Side-chain preferences of a nanobody against a desulfoferrodoxin domain protein

This site on a desulfoferrodoxin ferrous iron-binding domain-containing protein from Gammaproteobacteria posed a problem of mixed chemistry. Its strands set nonpolar side chains among acidic and amide groups, beside a helical stretch with exposed glycine backbone, so a binder had to cover greasy surface without stranding polar atoms. All structures and effects on binding described here were computed, and none was measured.

Target sequence: MDRRKFFAVSLAGAAGSLLVAKPVLAGSGNALKTSLAGGIYYTKENPGRWAAKAGGHAPLVESQKGMVMVTTPHEMNEYEHYIIKHTLLDANMNVLGETLFDPMKDKAAVSQYEIKDYRGVAYALSMCNLHDCWVTEFTV

Starting nanobody (VHH) sequence: QLQLVESGGGLVQAGGSLRLSCTASGSVFYNGWFRQGPGKEREFVAVIIVGVDYKWYVDSVKGRFTISRDNAKNTLYLQMNSLKSEDTAVYYCAAITWGRYEQRYWGKGTRVTVSS

Backbone model:
Amino acid sequence: MDRRKFFAVSLAGAAGSLLVAKPVLAGSGNALKTSLAGGIYYTKENPGRWAAKAGGHAPLVESQKGMVMVTTPHEMNEYEHYIIKHTLLDANMNVLGETLFDPMKDKAAVSQYEIKDYRGVAYALSMCNLHDCWVTEFTV
Amino acid sequence: QLQLVESGGGLVQAGGSLRLSCTASGSVFYNGWFRQGPGKEREFVAVIIVGVDYKWYVDSVKGRFTISRDNAKNTLYLQMNSLKSEDTAVYYCAAITWGRYEQRYWGKGTRVTVSS
Repeated sequence: MDRRKFFAVSLAGAAGSLLVAKPVLAGSGNALKTSLAGGIYYTKENPGRWAAKAGGHAPLVESQKGMVMVTTPHEMNEYEHYIIKHTLLDANMNVLGETLFDPMKDKAAVSQYEIKDYRGVAYALSMCNLHDCWVTEFTV
Repeated sequence: QLQLVESGGGLVQAGGSLRLSCTASGSVFYNGWFRQGPGKEREFVAVIIVGVDYKWYVDSVKGRFTISRDNAKNTLYLQMNSLKSEDTAVYYCAAITWGRYEQRYWGKGTRVTVSS
């Protein structure tokens, strides 16, 4: 990103050249991440335009000793409306595991993973073909 | 509101068996058992995903515990064999209904005590 983006926040600096860089750098990173939830991806805390869909779309996670089960309580009846996949990500957004669903064979969106080498903050993604990608944070 | 009523807990000697039951007041998608031992956090034991042939157990109970459901009675079971003192806990029935993941429902629990 060039200097016009990270100094675009100095528009507050142009009208008042204050410590915009400090709050903008930490806050803009966090603010952009917070704004992206409910806009680009969805969580139960920030369901955005999908507020009525959180109960059927945000994934549930059970985790014990590096074994992880991800469940989305969403029907898998046909290709018109289903959960496409689950993806597990570590804190650096590396893929820990992924399951692609076939709704003609998979009648529930449930997947299981053995995470051998990673412990810490992780994210479970559940992608619906109609209602975007939903994310649940957990610890593995 | 979904209600879950457990029964079948009690005092049993090590090596013995118990069968827990949990009846749900309505339709469920996820139905399982958790337990909380003395001084410990609540931990996963076993789950059935209703409508598919999927069961998952914590490793410490594999081969000793069997989870099952009678769908006509809307009743979940946990057959616990070869019980150990480490299995002493309050056992909680848990359920999730279709489309309502944010509401994991809990029973009040049934106490299992394994004496040596």

Residues were numbered sequentially along each chain, without an antibody scheme. Each step edited the baseline, the best binder up to that point, and was compared with it.

In step 1, R100E was predicted to leave binding about the same. Both residues made a backbone hydrogen bond to target G55, and the glutamate added packing and a salt bridge with target K53. Binder Y101, however, lost contact with target P73, which may have offset the gain. The baseline was kept.

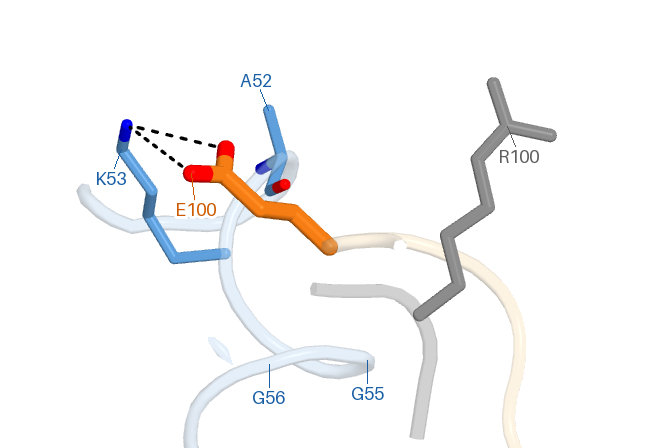
R100E near target A52, K53, G55 and G56, with the old side chain gray, the new one orange and target residues blue. These views use one predicted model apiece and draw its polar contacts as dashes; the description keeps to bonds found in a majority of the models.

Step 2 combined W98L with R100E and was strongly favored by the calculation. The tryptophan had rested against target loop residues P73, H74 and E75. Leucine retained the first two, while binder E100 only grazed target G55 and G56. Since R100E alone had been neutral, the gain probably depended on leucine, which may fit this loop more easily than a broad, rigid indole. Both edits entered the baseline.

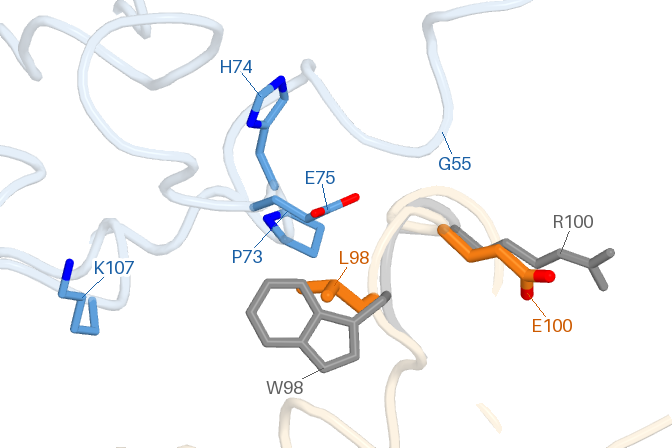
W98L and R100E beside target G55, P73, H74, E75 and K107.

K55T, in step 3, made no appreciable difference to predicted binding. Neither lysine nor threonine at this binder position held a lasting contact with the target, and the edit was not carried forward.

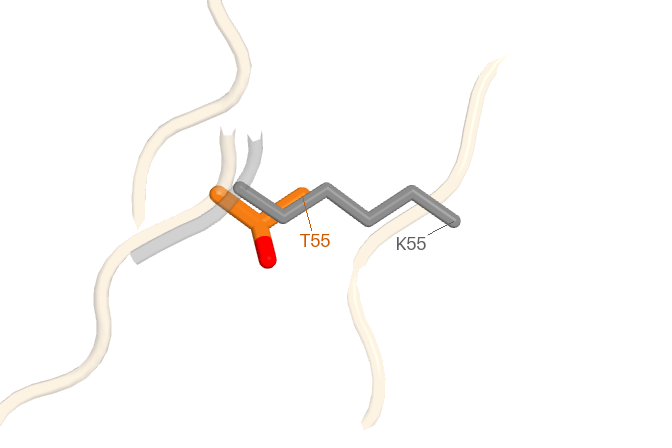
K55T in the binder, with no target residue near enough to draw.

In step 4, W56V with E100L was predicted to weaken binding greatly. Binder W56 had covered target M67, M69 and Q112, whereas E100 had made only glancing contact. The variant could not be placed reliably on the target. Valine was plausibly too small to cover the two methionines, although the effects of the edits could not be separated.

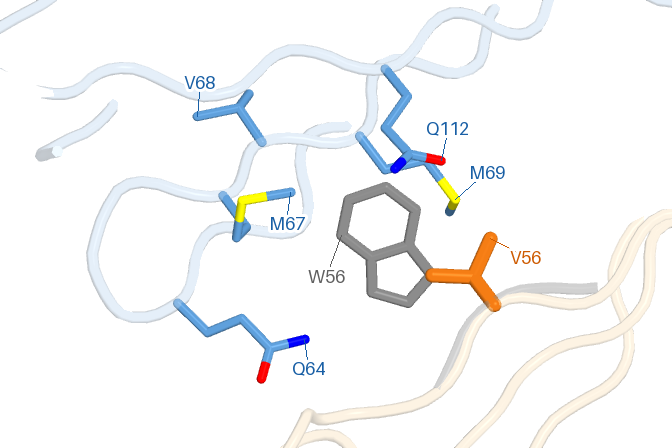
W56V superposed on the baseline complex, near target Q64, M67, V68, M69 and Q112.

Step 5 introduced E102S, which was predicted to strengthen binding. The glutamate had lacked a stable partner in the baseline, but serine settled against target G55 and P73. A small, neutral side chain probably suited this uncharged surface better than a carboxylate, which is costly to strip of water. Binder Y30 and L98 also gained packing with target E62 and E75, respectively, while binder I49 shifted from target V110 to M69. The edit joined the baseline.

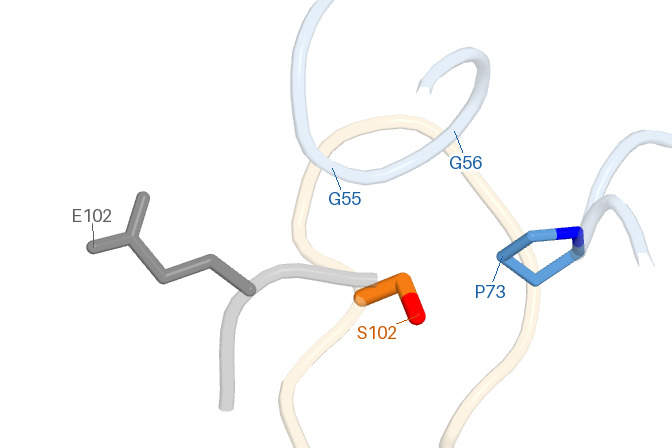
E102S next to target G55, G56 and P73.

The calculation strongly disfavored Y30G in step 6. The tyrosine had both leaned against target E62 and hydrogen-bonded to it, whereas glycine made no persistent contact. This suggested that the acidic strand residue benefited from a hydrogen-bond donor long enough to reach it.

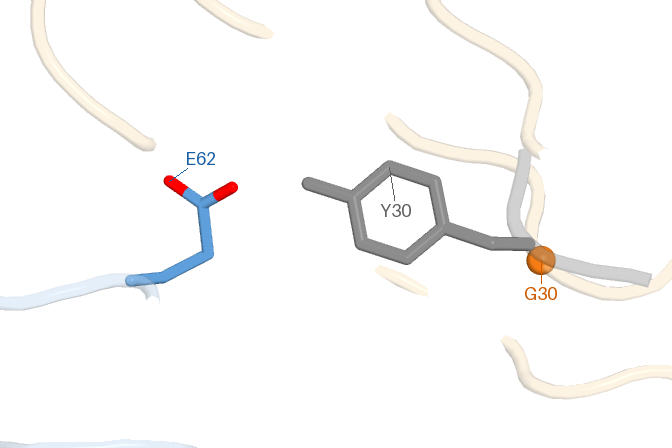
Y30G and target E62.

Step 7 paired W56Y with E100D and was predicted to weaken binding sharply. In the updated baseline, binder W56 spanned target E62, Q64, M67, V68, M69 and Q112, and binder E100 formed a salt bridge with target K53. No dependable bound arrangement emerged for the variant. The smaller ring, the shorter acid or both could have been responsible.

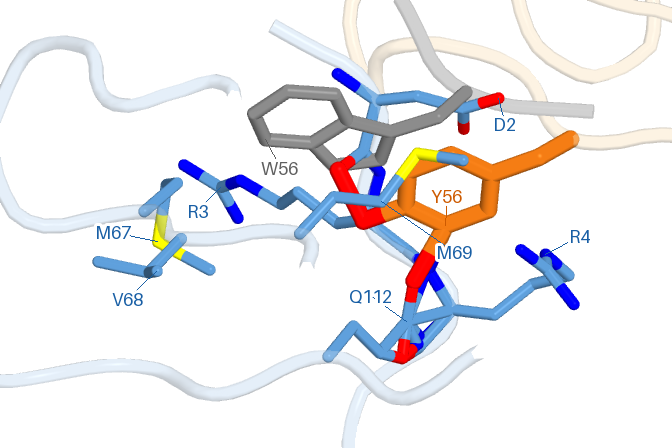
W56Y with target D2, R3, R4, M67, V68, M69 and Q112.

E100D alone, in step 8, was disfavored by the calculation. Aspartate kept the charge but lost the salt bridge to target K53, merely brushing target G55, G56 and P73. Being one methylene shorter, it apparently lacked the reach. The penalty was milder than in step 7, implying that W56Y had contributed there.

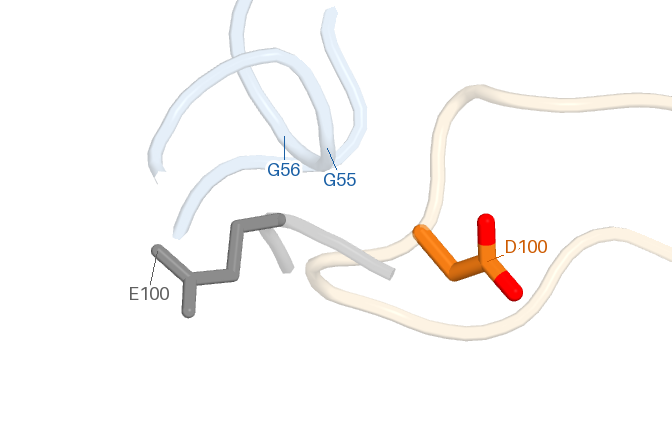
E100D beside target G55 and G56.

In step 9, S102F with R104S was heavily disfavored by the calculation. Binder S102 had fitted against target G55 and P73, and binder R104 had formed a salt bridge with target E62. The variant's position on the target was too uncertain to assign contacts. Crowding by the phenyl ring and removal of the charge pair were both plausible causes.

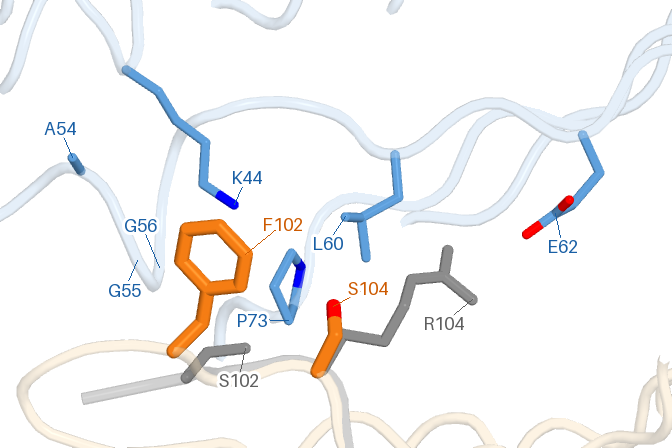
S102F and R104S superposed on the baseline complex, near target residues including G55, L60, E62 and P73.

Step 10, E100S, was predicted to weaken binding. Serine gave up the salt bridge to target K53 and instead made a backbone hydrogen bond to target G55. As with aspartate, the result suggested that reaching the lysine mattered in this baseline, even though glutamate had offered no advantage over arginine in the starting design.

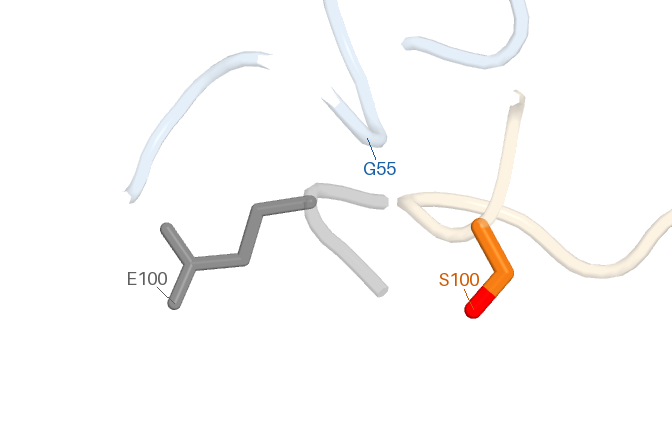
E100S and target G55.

W56Y and L98Y, made together in step 11, were predicted to weaken binding substantially. Binder Y56 kept target M67, M69 and Q112 but no longer reached E62, Q64 or V68. Binder Y98 touched the same loop residues as leucine had. Reduced coverage of the strands was the visible loss, but returning an aromatic ring to position 98 may also have carried a cost.

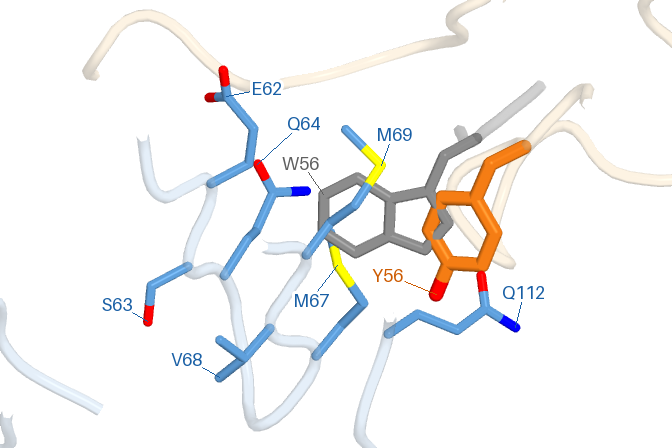
W56Y among target E62, S63, Q64, M67, V68, M69 and Q112.

In step 12, the calculation disfavored G99Y. The glycine had made backbone hydrogen bonds to target G56 and P73. Tyrosine kept only the bond to P73, and although it added contact with target E75, neighboring binder E100 lost its salt bridge. A side chain here seemed to disturb the close fit of the binder loop.

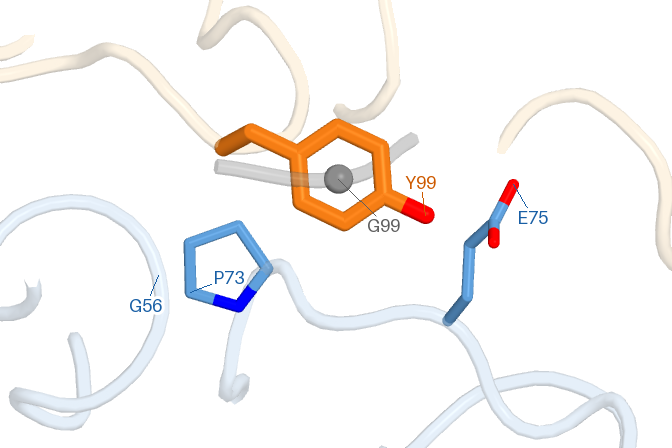
G99Y near target G56, P73 and E75.

Step 13 made the edit Y30L, which was predicted to weaken binding greatly. Leucine lay against target T71 instead of engaging target E62, and binder W56 also lost contact with E62. Taken with Y30G, this suggested that nonpolar bulk could not replace the tyrosine's combination of ring and hydroxyl.

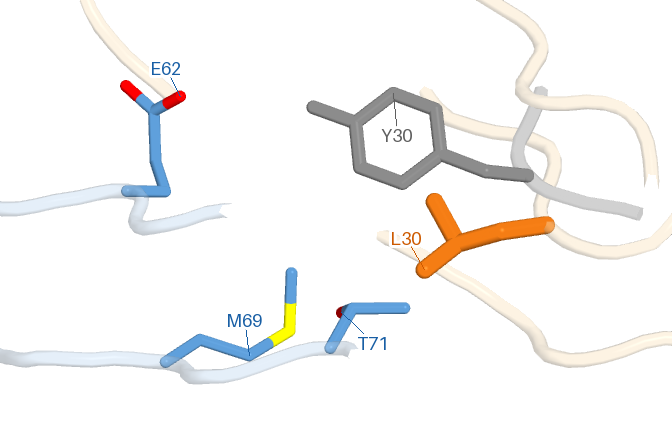
Y30L with target E62, M69 and T71.

G99Q, in step 14, was disfavored by the calculation. Both backbone hydrogen bonds disappeared, leaving only a faint contact with target G56. Binder L98 and S102 also lost their packing with target E75 and P73, respectively. The penalty for two such different replacements pointed to a need for glycine's small size or backbone freedom.

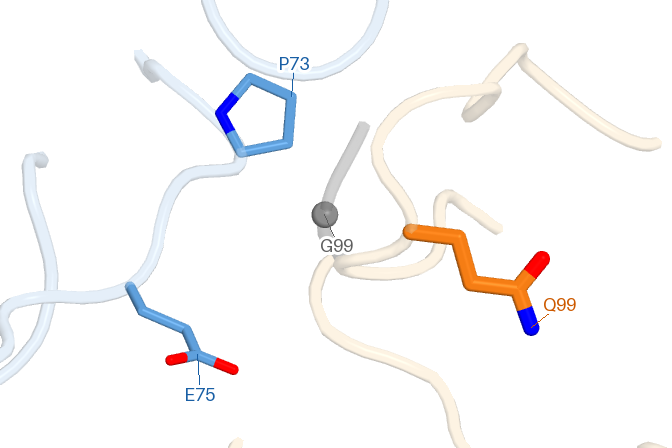
G99Q beside target P73 and E75.

In step 15, Y54N was predicted to weaken binding. The tyrosine had lain across target M69 and V110 while hydrogen-bonding to target Q112, but asparagine scarcely reached V110 and Q112. Although able to form hydrogen bonds, it was probably too short and too polar to cover this nonpolar patch.

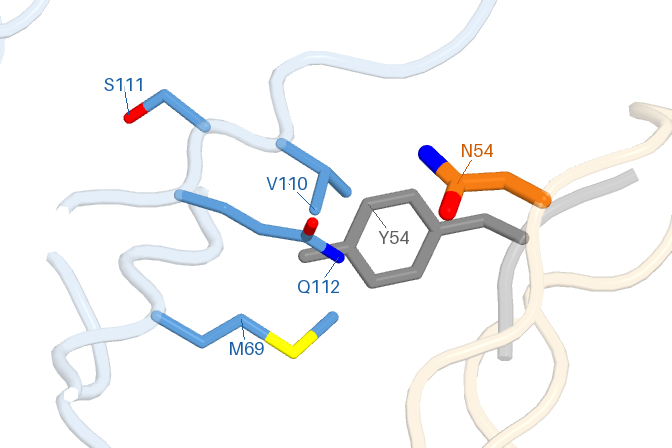
Y54N near target M69, V110, S111 and Q112.

Step 16 joined V47L with E100Y, a pair strongly disfavored by the calculation. Leucine touched target M69 as valine had, while tyrosine traded the salt bridge for packing against target K53, H57 and H81. Binder F44 and W56 lost contact with target E62 and V68, respectively. The missing charge pair fitted the other losses at position 100, but crowding by the larger residue at 47 could not be excluded.

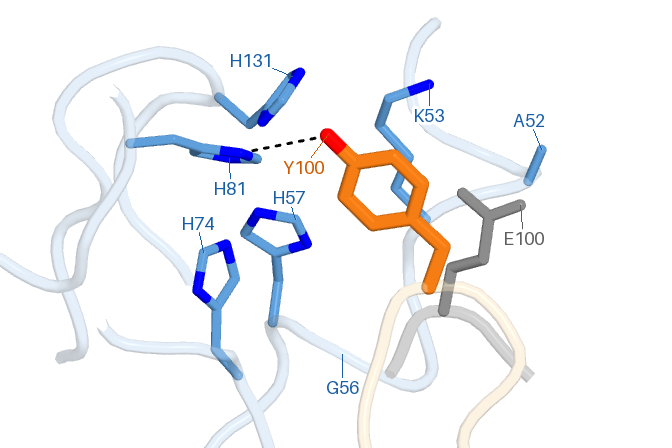
E100Y among target residues including K53, H57, H74, H81 and H131.

In step 17, V52I with S102F was predicted to weaken binding severely. Binder V52 had contacted target K107 and A108, and binder S102 had sat against target G55 and P73. The variant yielded no trustworthy model of the complex. S102F was shared with step 9, which made bulk at 102 a likely problem, although that edit was never tested alone.

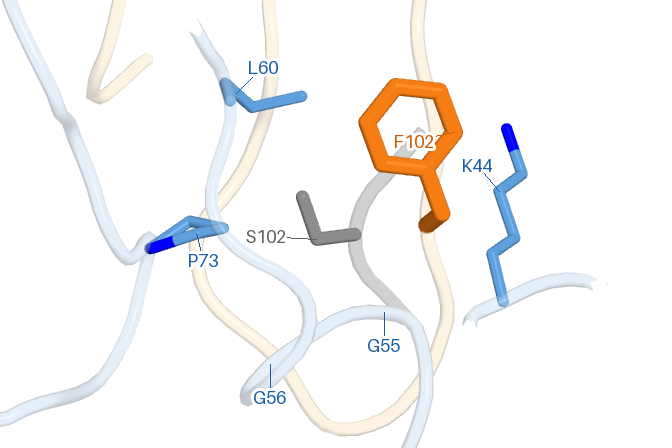
S102F with target K44, G55, G56, L60 and P73.

The best design overall was the baseline established in step 5. It carried W98L, R100E and E102S and was predicted to bind far better than the starting nanobody.

Final sequence: QLQLVESGGGLVQAGGSLRLSCTASGSVFYNGWFRQGPGKEREFVAVIIVGVDYKWYVDSVKGRFTISRDNAKNTLYLQMNSLKSEDTAVYYCAAITLGEYSQRYWGKGTRVTVSS

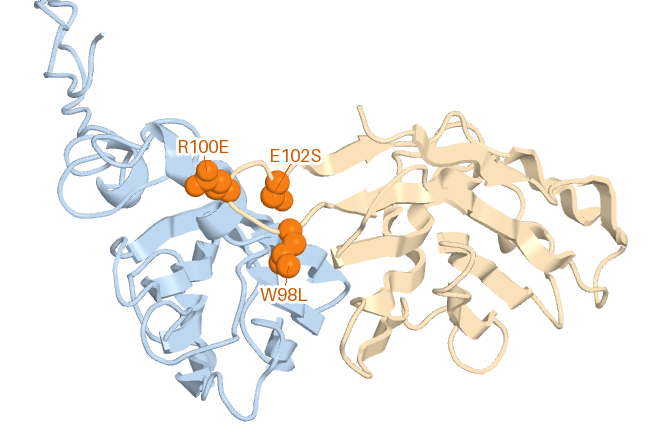
The whole final complex, with the target pale blue, the binder pale orange and the side chains from W98L, R100E and E102S as orange spheres.

On the target's strands, the predictions favored large aromatic side chains with polar groups: binder W56 over target M67 and M69, binder Y54 between target M69, V110 and Q112, and binder Y30 at target E62. Every variant that shrank one of these was disfavored, although W56 was changed only in paired edits. The salt bridge from binder R104 to target E62 and the nonpolar contacts of binder V47 and V52 were also present, but their individual worth was unresolved.

Against the target's helix and adjoining loop, the predictions favored a compact binder loop: leucine at 98, glycine at 99 for backbone hydrogen bonding, glutamate at 100 to reach target K53, and a small, neutral serine at 102. They argued against tryptophan at 98, a large side chain at 99, a shorter or uncharged residue at 100 and glutamate at 102, and, less certainly, against tyrosine at 98 or phenylalanine at 102.